# An antibody Fv against an Actinomyces 4'-phosphopantetheinyl transferase family protein

The binder covers a surface where helices, a long loop and strands meet, with nonpolar patches lying among charged side chains. The target is a 4'-phosphopantetheinyl transferase family protein from Actinomyces, or possibly one domain of it.

Target sequence: MSALGIDAEPDRALSADVARALVMPADRLPDDAHALVALLCAKEAAAKAFVSMGAPTRDFRLSTVRFFDKDGFMVLGRDGHPAMNGKWRRSDGLVLAVVAVTCCDRPRF

Starting Fv: VH: EVQLVESGGGLVQPGGSLRLSCAASGYTFIYQTMNWVRQAPGKGLEWMGWIFIFTGETIYADSVKGRFTFSLDTSKSTAYLQMNSLRAEDTAVYYCARPSSYNYFQYWGQGTLVTVSS VL: DIQMTQSPSSLSASVGDRVTITCKASQNVDKILAWYQQKPGKAPKALIYSASRLQSGVPYRFSGSGSGTDFTLTISSLQPEDFATYYCQQGLNDPYTFGQGTKVEIK

Co-folded model of the target and the binder:
Amino acid sequence: MSALGIDAEPDRALSADVARALVMPADRLPDDAHALVALLCAKEAAAKAFVSMGAPTRDFRLSTVRFFDKDGFMVLGRDGHPAMNGKWRRSDGLVLAVVAVTCCDRPRF
Amino acid sequence: EVQLVESGGGLVQPGGSLRLSCAASGYTFIYQTMNWVRQAPGKGLEWMGWIFIFTGETIYADSVKGRFTFSLDTSKSTAYLQMNSLRAEDTAVYYCARPSSYNYFQYWGQGTLVTVSS
Amino acid sequence: DIQMTQSPSSLSASVGDRVTITCKASQNVDKILAWYQQKPGKAPKALIYSASRLQSGVPYRFSGSGSGTDFTLTISSLQPEDFATYYCQQGLNDPYTFGQGTKVEIK
């Protein structure tokens, strides 16, 4: 894998103000009471993966995240950035997410 | 458990208007879209658009843009489809559908029939 | 817009037959493809999501495969309750388009 991002967040409810700053209509969240934390964790992990590839930091809320399966998610590709695959879990009061680039060739930035 | 129930279908003349309702019960997850899908008699499924429950943002399919309007009454957990300038080709069963956490429509109503005929 | 084309439009098969339905997307949809079963007078019911994952309660005789533009739904041993119309749908970008459907009829 050419890049990796990881994030951990406290597993708790987030405010409506945070939700307005975080959630986009094309996002697909887990059907779960703390779904906002899962989304935050996934978007933060994606941002860290972009930085590790040398890409400019972007507003992470504009990354589209699609949760699927019980523990998987995808960050959709845009602006020349590759799609990324991720896994997430709850453990010990935390939400954890890890994401990696899904292709062998890196897009040009 | 999420349940969706459409209502308000019926017979209407071309050029007329009709409002459909989609009442949601069980679990109300606001960070998701409510989608409208129609199926003409003997035909396939046509996605018509969505309304984002959290913000009220909407997207419409080209076939209905300008004639149909989605709205919400969150106090009643109900989405509405206002149909104006109805045409014969709008004759269909109308469904509301909501995604789960995955990229597919897990929850569907039973459908309500709209017949546009002279 | 992403167009979804199913093959065949209809087929006749006997109980116990292996049935294969294909779905082709006009653009790369990654694995963001679902399969639905619809019986007359009923709403569609999801069978497969993410191209290959079975929805809870769906029999193991149903399977899905593919990624990108070419996808397949397989019923390994057709049962009487499987006579229905099947639709694929891409969920990547709106409009979230459906295939035109494949009607599976008893021979």

All structures and effects here come from computational predictions assessed at the interface, not from measurements. Numbering runs sequentially along each chain rather than following an antibody scheme. Binder residues carry VH or VL, and the rest belong to the target. Each round mutates the best design so far, called the template.

## The helical patch and CDR-L3

What happens with VH F54→Y and VL L92→S? VH F54 rests against helical A19 and R20, while VL L92 covers L76 and hydrogen-bonds to R66 through its backbone. The variant ranks far lower, and no reliable complex emerges. An added hydroxyl or lost nonpolar surface could be responsible, but the mutations cannot be separated.

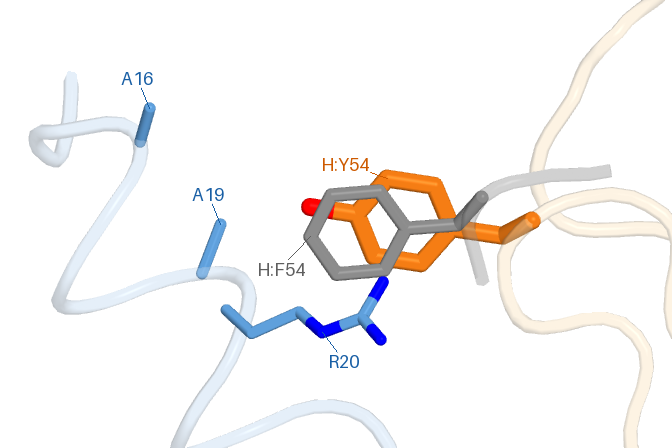
VH F54→Y beside A16, A19 and R20, with the old side chain gray, the new one orange and target residues blue. Each close-up shows one of several predicted models, with close polar atoms joined by dashes; only those that persist from model to model count as bonds in the text.

How do VH Y31→F, VH R98→I and VH Y102→L fare? VH Y31 sits among A19, V23, L29 and L36, and VH R98 has no lasting contact. VH Y102 lies against F68 and D69, hydrogen-bonding to the D69 backbone. The combination is predicted to be very damaging. VH F31 keeps the same neighbors and VH I98 stays off the target, but VH L102 only grazes D69, and VH N103 fits less closely against R66. A disturbed CDR-H3 is the likelier cause.

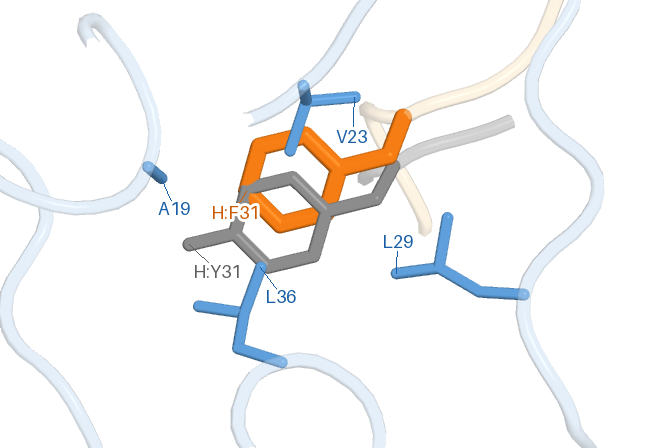
VH Y31→F with A19, V23, L29 and L36.

What about VH F54→L, VL G91→L and VL L92→E? VH F54 touches A19 and R20, both VL residues bond to R66 through their backbones, and VL L92 also covers L76. This design is predicted to bind more tightly and becomes the template. VH L54 keeps R20, VL L91 retains its backbone bond, and VL E92 forms a salt bridge and backbone hydrogen bond with R78. VH T33 gains P25 and VL I32 gains L76, although VL Y96 loses its hydrogen bond to R28. Charge pairing may help, but the gain belongs to the whole set.

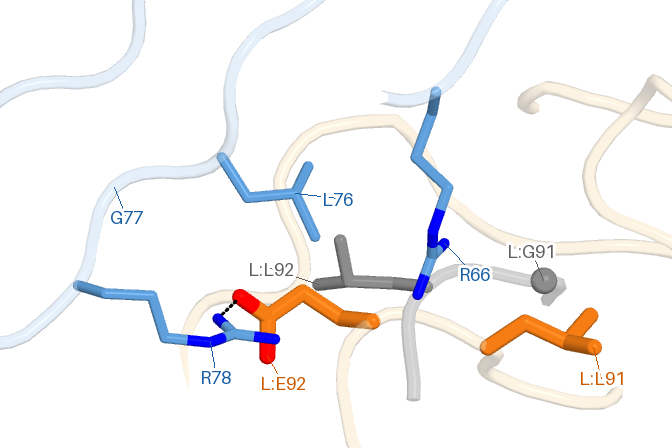
VL L92→E and VL G91→L with R66, L76, G77 and R78.

## The loop around P25

What follows from VH F52→G, VH L54→A and VL D30→N? VH F52 spans V23, M24 and P25, VH L54 meets R20, and VL D30 brushes M74, A83 and R106. The design ranks much lower, with no dependable binding arrangement. Shrinking both CDR-H2 side chains probably strips away much of the cover over this nonpolar loop.

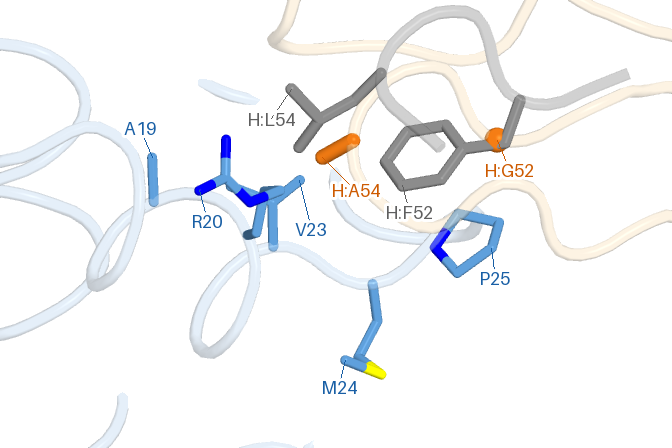
VH L54→A and VH F52→G with A19, R20, V23, M24 and P25.

Where do VH F29→Y, VH P99→A and VL E92→W lead? The original residues respectively lean on L29, lean on R28 and pair with R78. Predicted binding is far weaker. VH Y29 and VH A99 only skim the target. VL W92 reaches M74 and L76 and bonds to R66 through its backbone, but gives up R78. Despite some new contacts nearby, VH T33, VH S101 and VL I32 lose theirs, suggesting a looser fit across both chains.

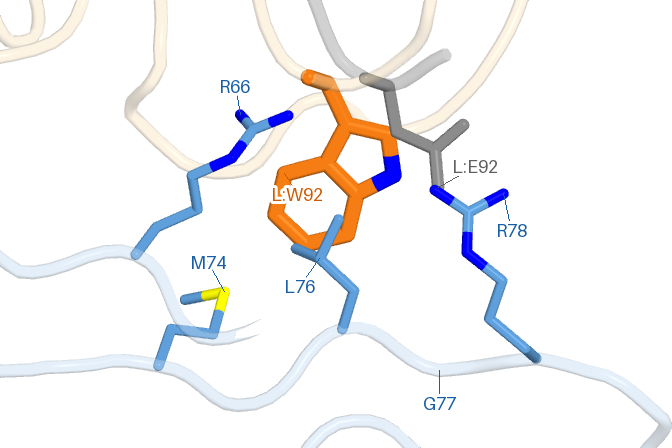
VL E92→W with R66, M74, L76, G77 and R78.

How does the interface respond to VH F29→Y, VH F52→D and VH S101→D? These positions touch L29, the V23 to P25 stretch and P30, respectively. The mutations are predicted to be severely damaging, and the complex cannot be placed with confidence. Aspartate is costly to bury against nonpolar residues, and the nearby D27 and D31 may repel it.

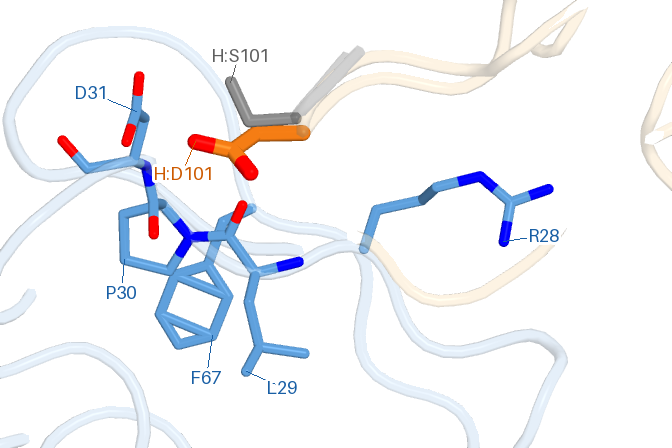
VH S101→D, with the variant laid onto the earlier design's pose, beside R28, L29, P30, D31 and F67.

## CDR-H3 and its neighbors

What comes of VH P99→Y, VH N103→D and VL D30→Y? VH P99 rests on R28, VH N103 contacts and hydrogen-bonds to R66, and VL D30 has only glancing contacts around M74. The trio is predicted to be advantageous and carries forward as the template. VH D103 forms salt bridges with R28 and R66, VH Y99 lies along R28 and hydrogen-bonds to it, and VL Y30 covers M74 and A83. VH Y102 also gains F67, and VL E92 adds a backbone bond to R66. A carboxylate between arginines and a ring over methionine are both plausible contributors.

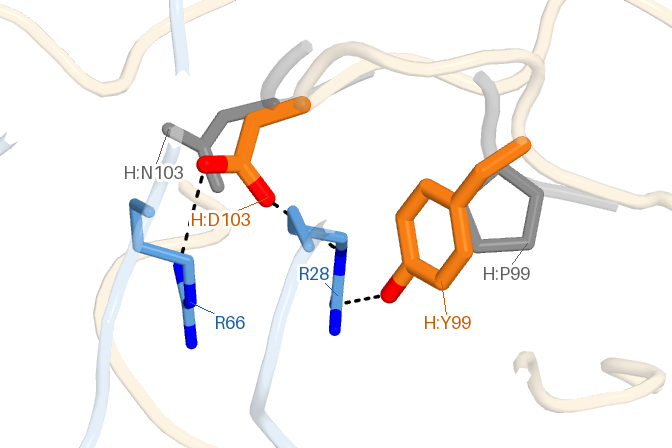
VH N103→D and VH P99→Y with R28 and R66.

What is the effect of VL K31→M and VL Y96→L? VL K31 has no persistent partner, and VL Y96 lightly touches A26, R28 and R66. The pair is predicted to be tolerated, without a gain, so the template stays. VL M31 settles against F68 and M74, and VL Y30 reaches L76. VL L96 just grazes R28, and VH D103 fits less snugly against R66, so gains and losses may cancel.

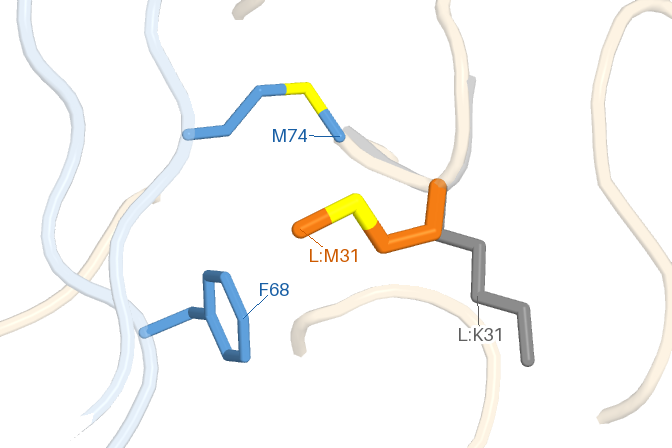
VL K31→M with F68 and M74.

What do VH Y31→R, VH S101→I and VL Y96→P do? VH Y31 fills the patch of A19, V23, L29 and L36, VH S101 touches D31, and VL Y96 is peripheral. The ranking drops sharply. VH R31 keeps only V23 and L36, VH I101 shifts to L29 and P30, and VL P96 leaves the target. New hydrogen bonds to the L29 and D69 backbones evidently do not compensate. A charge in the nonpolar patch is one likely cost, and proline may distort CDR-L3.

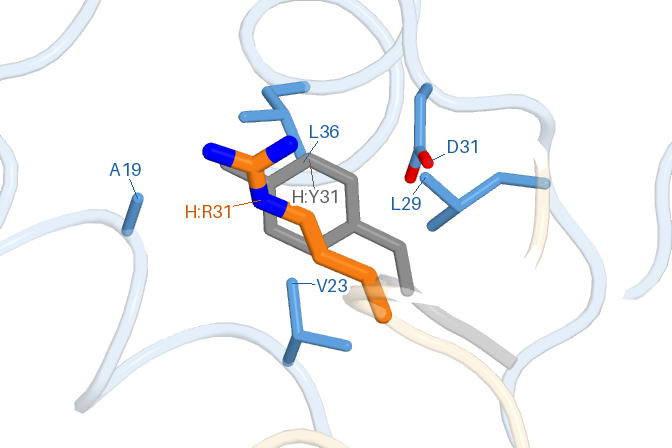
VH Y31→R with A19, V23, L29, D31 and L36.

## The VL loops and the sites beside them

How do VL I32→Q and VL N93→W compare with the template? VL I32 skims R66 and L76, and VL N93 lies against R78. This variant is predicted to bind more weakly. VL Q32 makes only faint contacts, and VL W93 still meets R78. VL Y30 loses M74 and A83, while VH Y102 loses F67 but gains a bond to the D69 backbone. The mutations may displace neighboring rings.

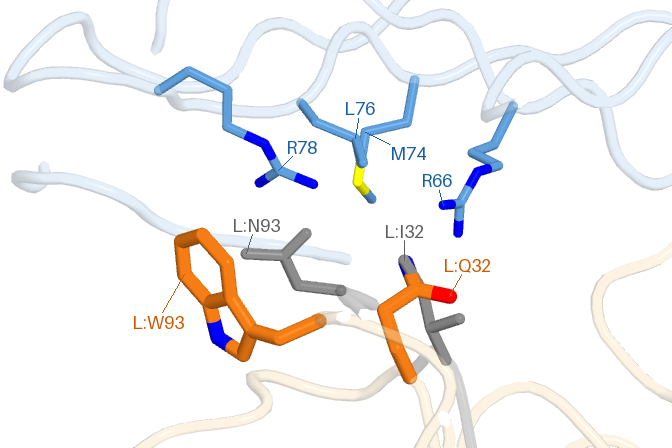
VL I32→Q and VL N93→W with R66, M74, L76 and R78.

What if VL N93→S joins VL K31→M and VL Y96→L? Of the old residues, VL N93 contacts R78, VL Y96 touches the target lightly, and VL K31 has no regular partner. The design ranks level with the template and is not kept. VL M31 again meets F68 and M74, while VL S93 and VL L96 make only slight contact. Since the result matches the version without serine, the VL N93 contact seems to matter little.

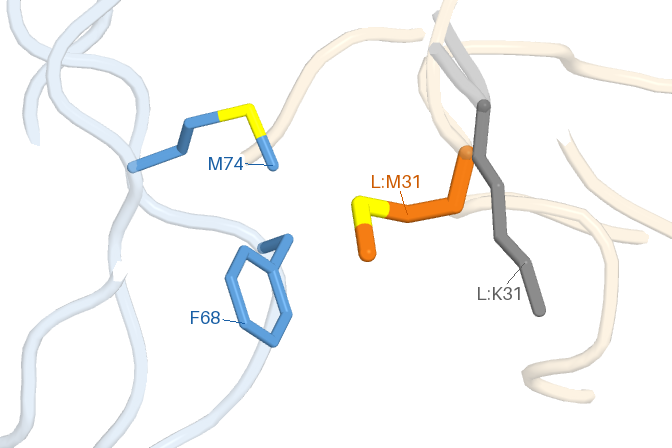
VL K31→M beside F68 and M74.

What results from VH Y31→Q, VH E57→K and VL Y96→V? VH Y31 occupies its nonpolar patch, VH E57 brushes P25, and VL Y96 skims A26, R28 and R66. Binding is predicted to be much weaker, and the model finds no trustworthy placement. Glutamine probably replaces the ring poorly, and the charge reversal may be unwelcome on an arginine-rich surface.

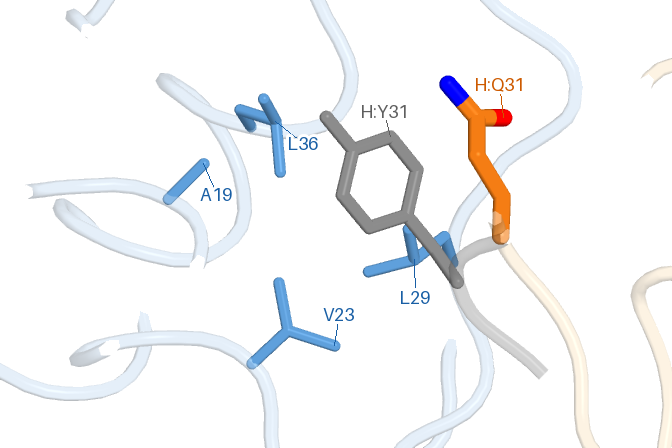
VH Y31→Q with A19, V23, L29 and L36.

How does the design take VH W50→Y and VH Y99→R? VH W50 rests on P25, and VH Y99 contacts and hydrogen-bonds to R28. The pair is predicted to be strongly damaging. VH Y50 still covers P25, but VH R99 gives up R28 and brings its positive charge close to R66. Repulsion is a likely cause, and contacts with A19, F67 and M74 also disappear.

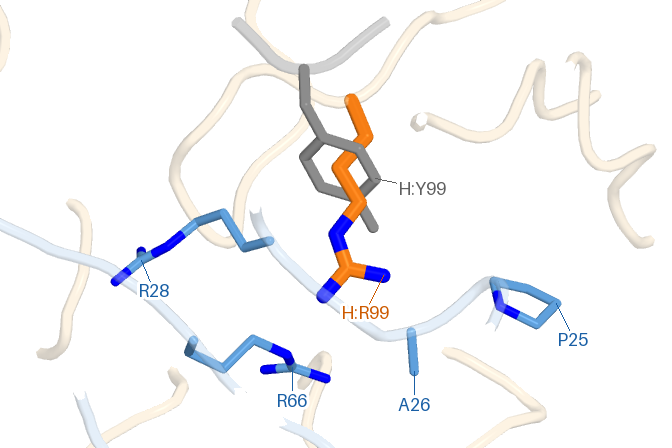
VH Y99→R with P25, A26, R28 and R66.

What happens with VH Y99→F, VL E92→L and VL N93→S? VH Y99 hydrogen-bonds to R28, VL E92 pairs with R78 and bonds to R66 through its backbone, and VL N93 touches R78. The ranking is essentially unchanged, and the template stands. VH F99 still lies on R28. VL L92 keeps the R66 bond and covers L76, VL S93 loses contact, and VL I32 gains M74. Nonpolar contact can apparently substitute for the R78 salt bridge, and the VH Y99 hydroxyl seems dispensable here.

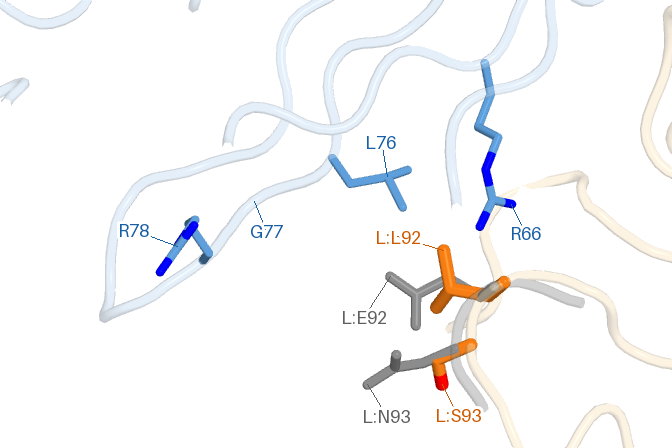
VL E92→L and VL N93→S with R66, L76, G77 and R78.

What about just VL K31→M and VL N93→S? The lysine has no stable contact, and the asparagine sits against R78. These mutations are predicted to be tolerated but bring no advantage, leaving the template in place. VL M31 only brushes M74 this time, and VL S93 brushes R78. Both positions appear permissive.

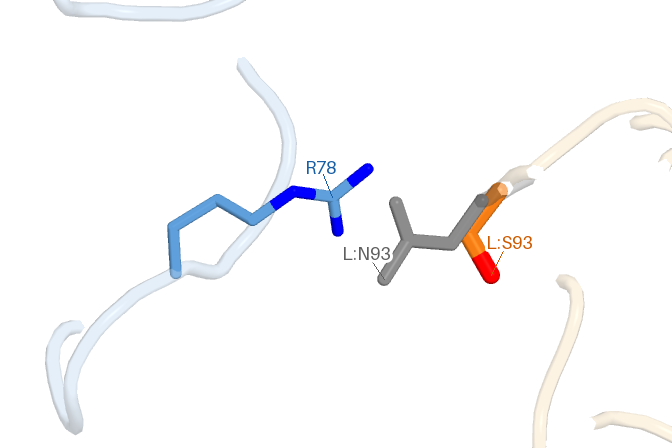
VL N93→S beside R78.

## Across the VH and VL loops

What do VH Y104→R and VL K31→M change? Neither original side chain holds a consistent contact with the target. The variant ranks higher and becomes the template. VL M31 lies against F68 and M74, while VH R104 stays off the target. VH Y102 gains P30 and hydrogen bonds to the L29 and D31 backbones, though VH L54 loses a backbone bond to R20. Earlier variants with VL M31 showed no gain, so VH R104 may help indirectly by repositioning CDR-H3. It is not tested alone.

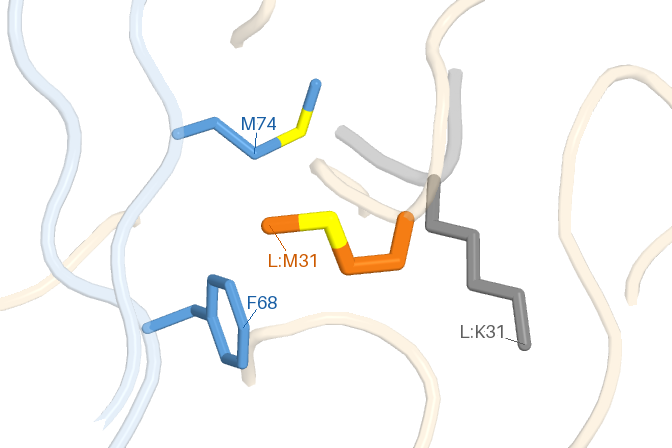
VL K31→M with target residues F68 and M74.

How do VH F52→M, VH Y99→F and VL L91→V fare? VH F52 covers V23, M24 and P25, VH Y99 hydrogen-bonds to R28, and the VL L91 backbone bonds to R66. Weaker binding is predicted. VH M52 retains only P25, VH F99 stays on R28 without the hydrogen bond, and VL V91 keeps its backbone bond. VH Y102 loses its recent gains, although VH S101 picks up a bond to the D31 backbone. Since VH F99 was tolerated in another combination, reduced loop coverage is a reasonable suspect.

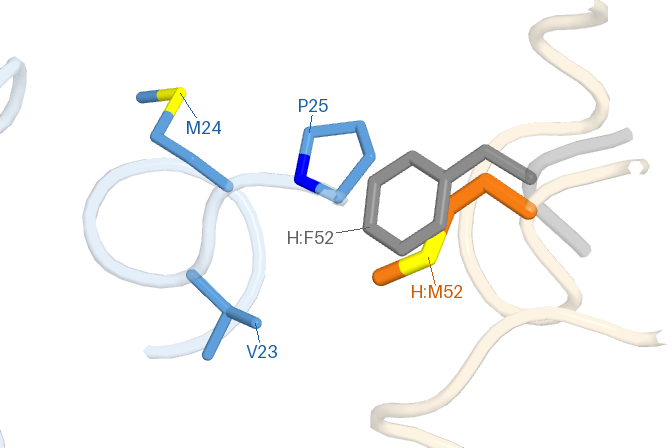
VH F52→M with V23, M24 and P25.

What follows from VH Y31→K, VH D103→T and VL S50→G? VH Y31 touches A19, R20, V23 and L36, VH D103 pairs with R28 and R66, and VL S50 contacts F68 and hydrogen-bonds to its backbone. The design ranks far lower and yields no credible docking arrangement. Removing a ring, a carboxylate and a hydroxyl together probably weakens separate parts of the interface at once.

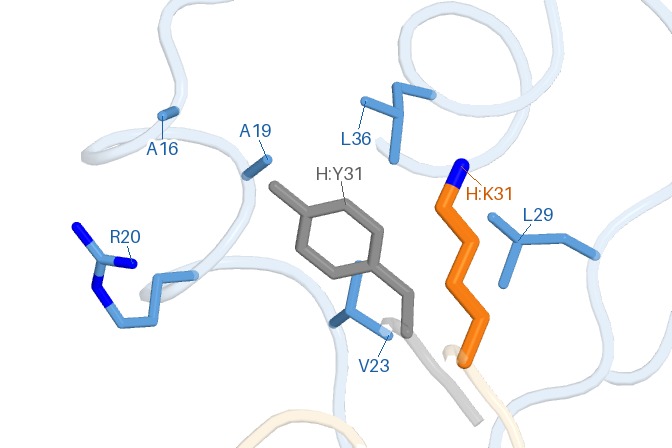
VH Y31→K with A16, A19, R20, V23, L29 and L36.

## The whole interface

The best design is the template that gained VH Y104→R and VL K31→M. It also carries VH F54→L, VH P99→Y, VH N103→D, VL D30→Y, VL G91→L and VL L92→E. It ranks far higher than the start, and its interface is predicted with confidence.

Final Fv: VH: EVQLVESGGGLVQPGGSLRLSCAASGYTFIYQTMNWVRQAPGKGLEWMGWIFILTGETIYADSVKGRFTFSLDTSKSTAYLQMNSLRAEDTAVYYCARYSSYDRFQYWGQGTLVTVSS VL: DIQMTQSPSSLSASVGDRVTITCKASQNVYMILAWYQQKPGKAPKALIYSASRLQSGVPYRFSGSGSGTDFTLTISSLQPEDFATYYCQQLENDPYTFGQGTKVEIK

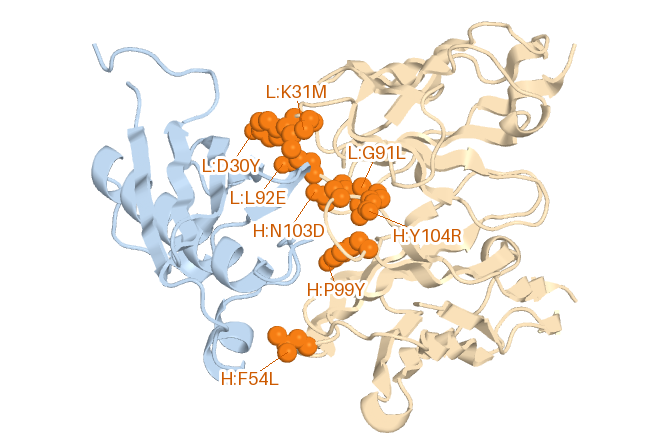
The whole final complex, with the target pale blue, the binder pale orange and side chains that differ from the start as orange spheres.

Every round combines mutations, so preferences at single positions remain inferences. On the helical patch and adjoining loop, the predictions favor broad aromatic cover: VH Y31 against A19, V23 and L36, VH F52 across V23 to P25, and VH F29 and VH W50 beside them. At the center, they favor a carboxylate at VH 103 between R28 and R66, a ring at VH 99 along R28, and tyrosine at VH 102 linking the loop to F67, F68 and D69. VH R104 may support this arrangement indirectly.

Along the strands, the favored design places nonpolar VL Y30, VL M31 and VL I32 over F68, M74, L76 and A83. VL S50 bonds to the F68 backbone, VL R53 pairs with D69, and the backbones of VL 91 and VL 92 hold R66. Either glutamate or leucine suits VL 92, while VL 93 accepts serine and VL 96 accepts leucine.

The predictions argue against charged or small polar replacements at VH 31, shrinking or charging VH 52, and placing positive charge next to R28 and R66. They also warn against adding bulk that pushes neighboring rings off the target.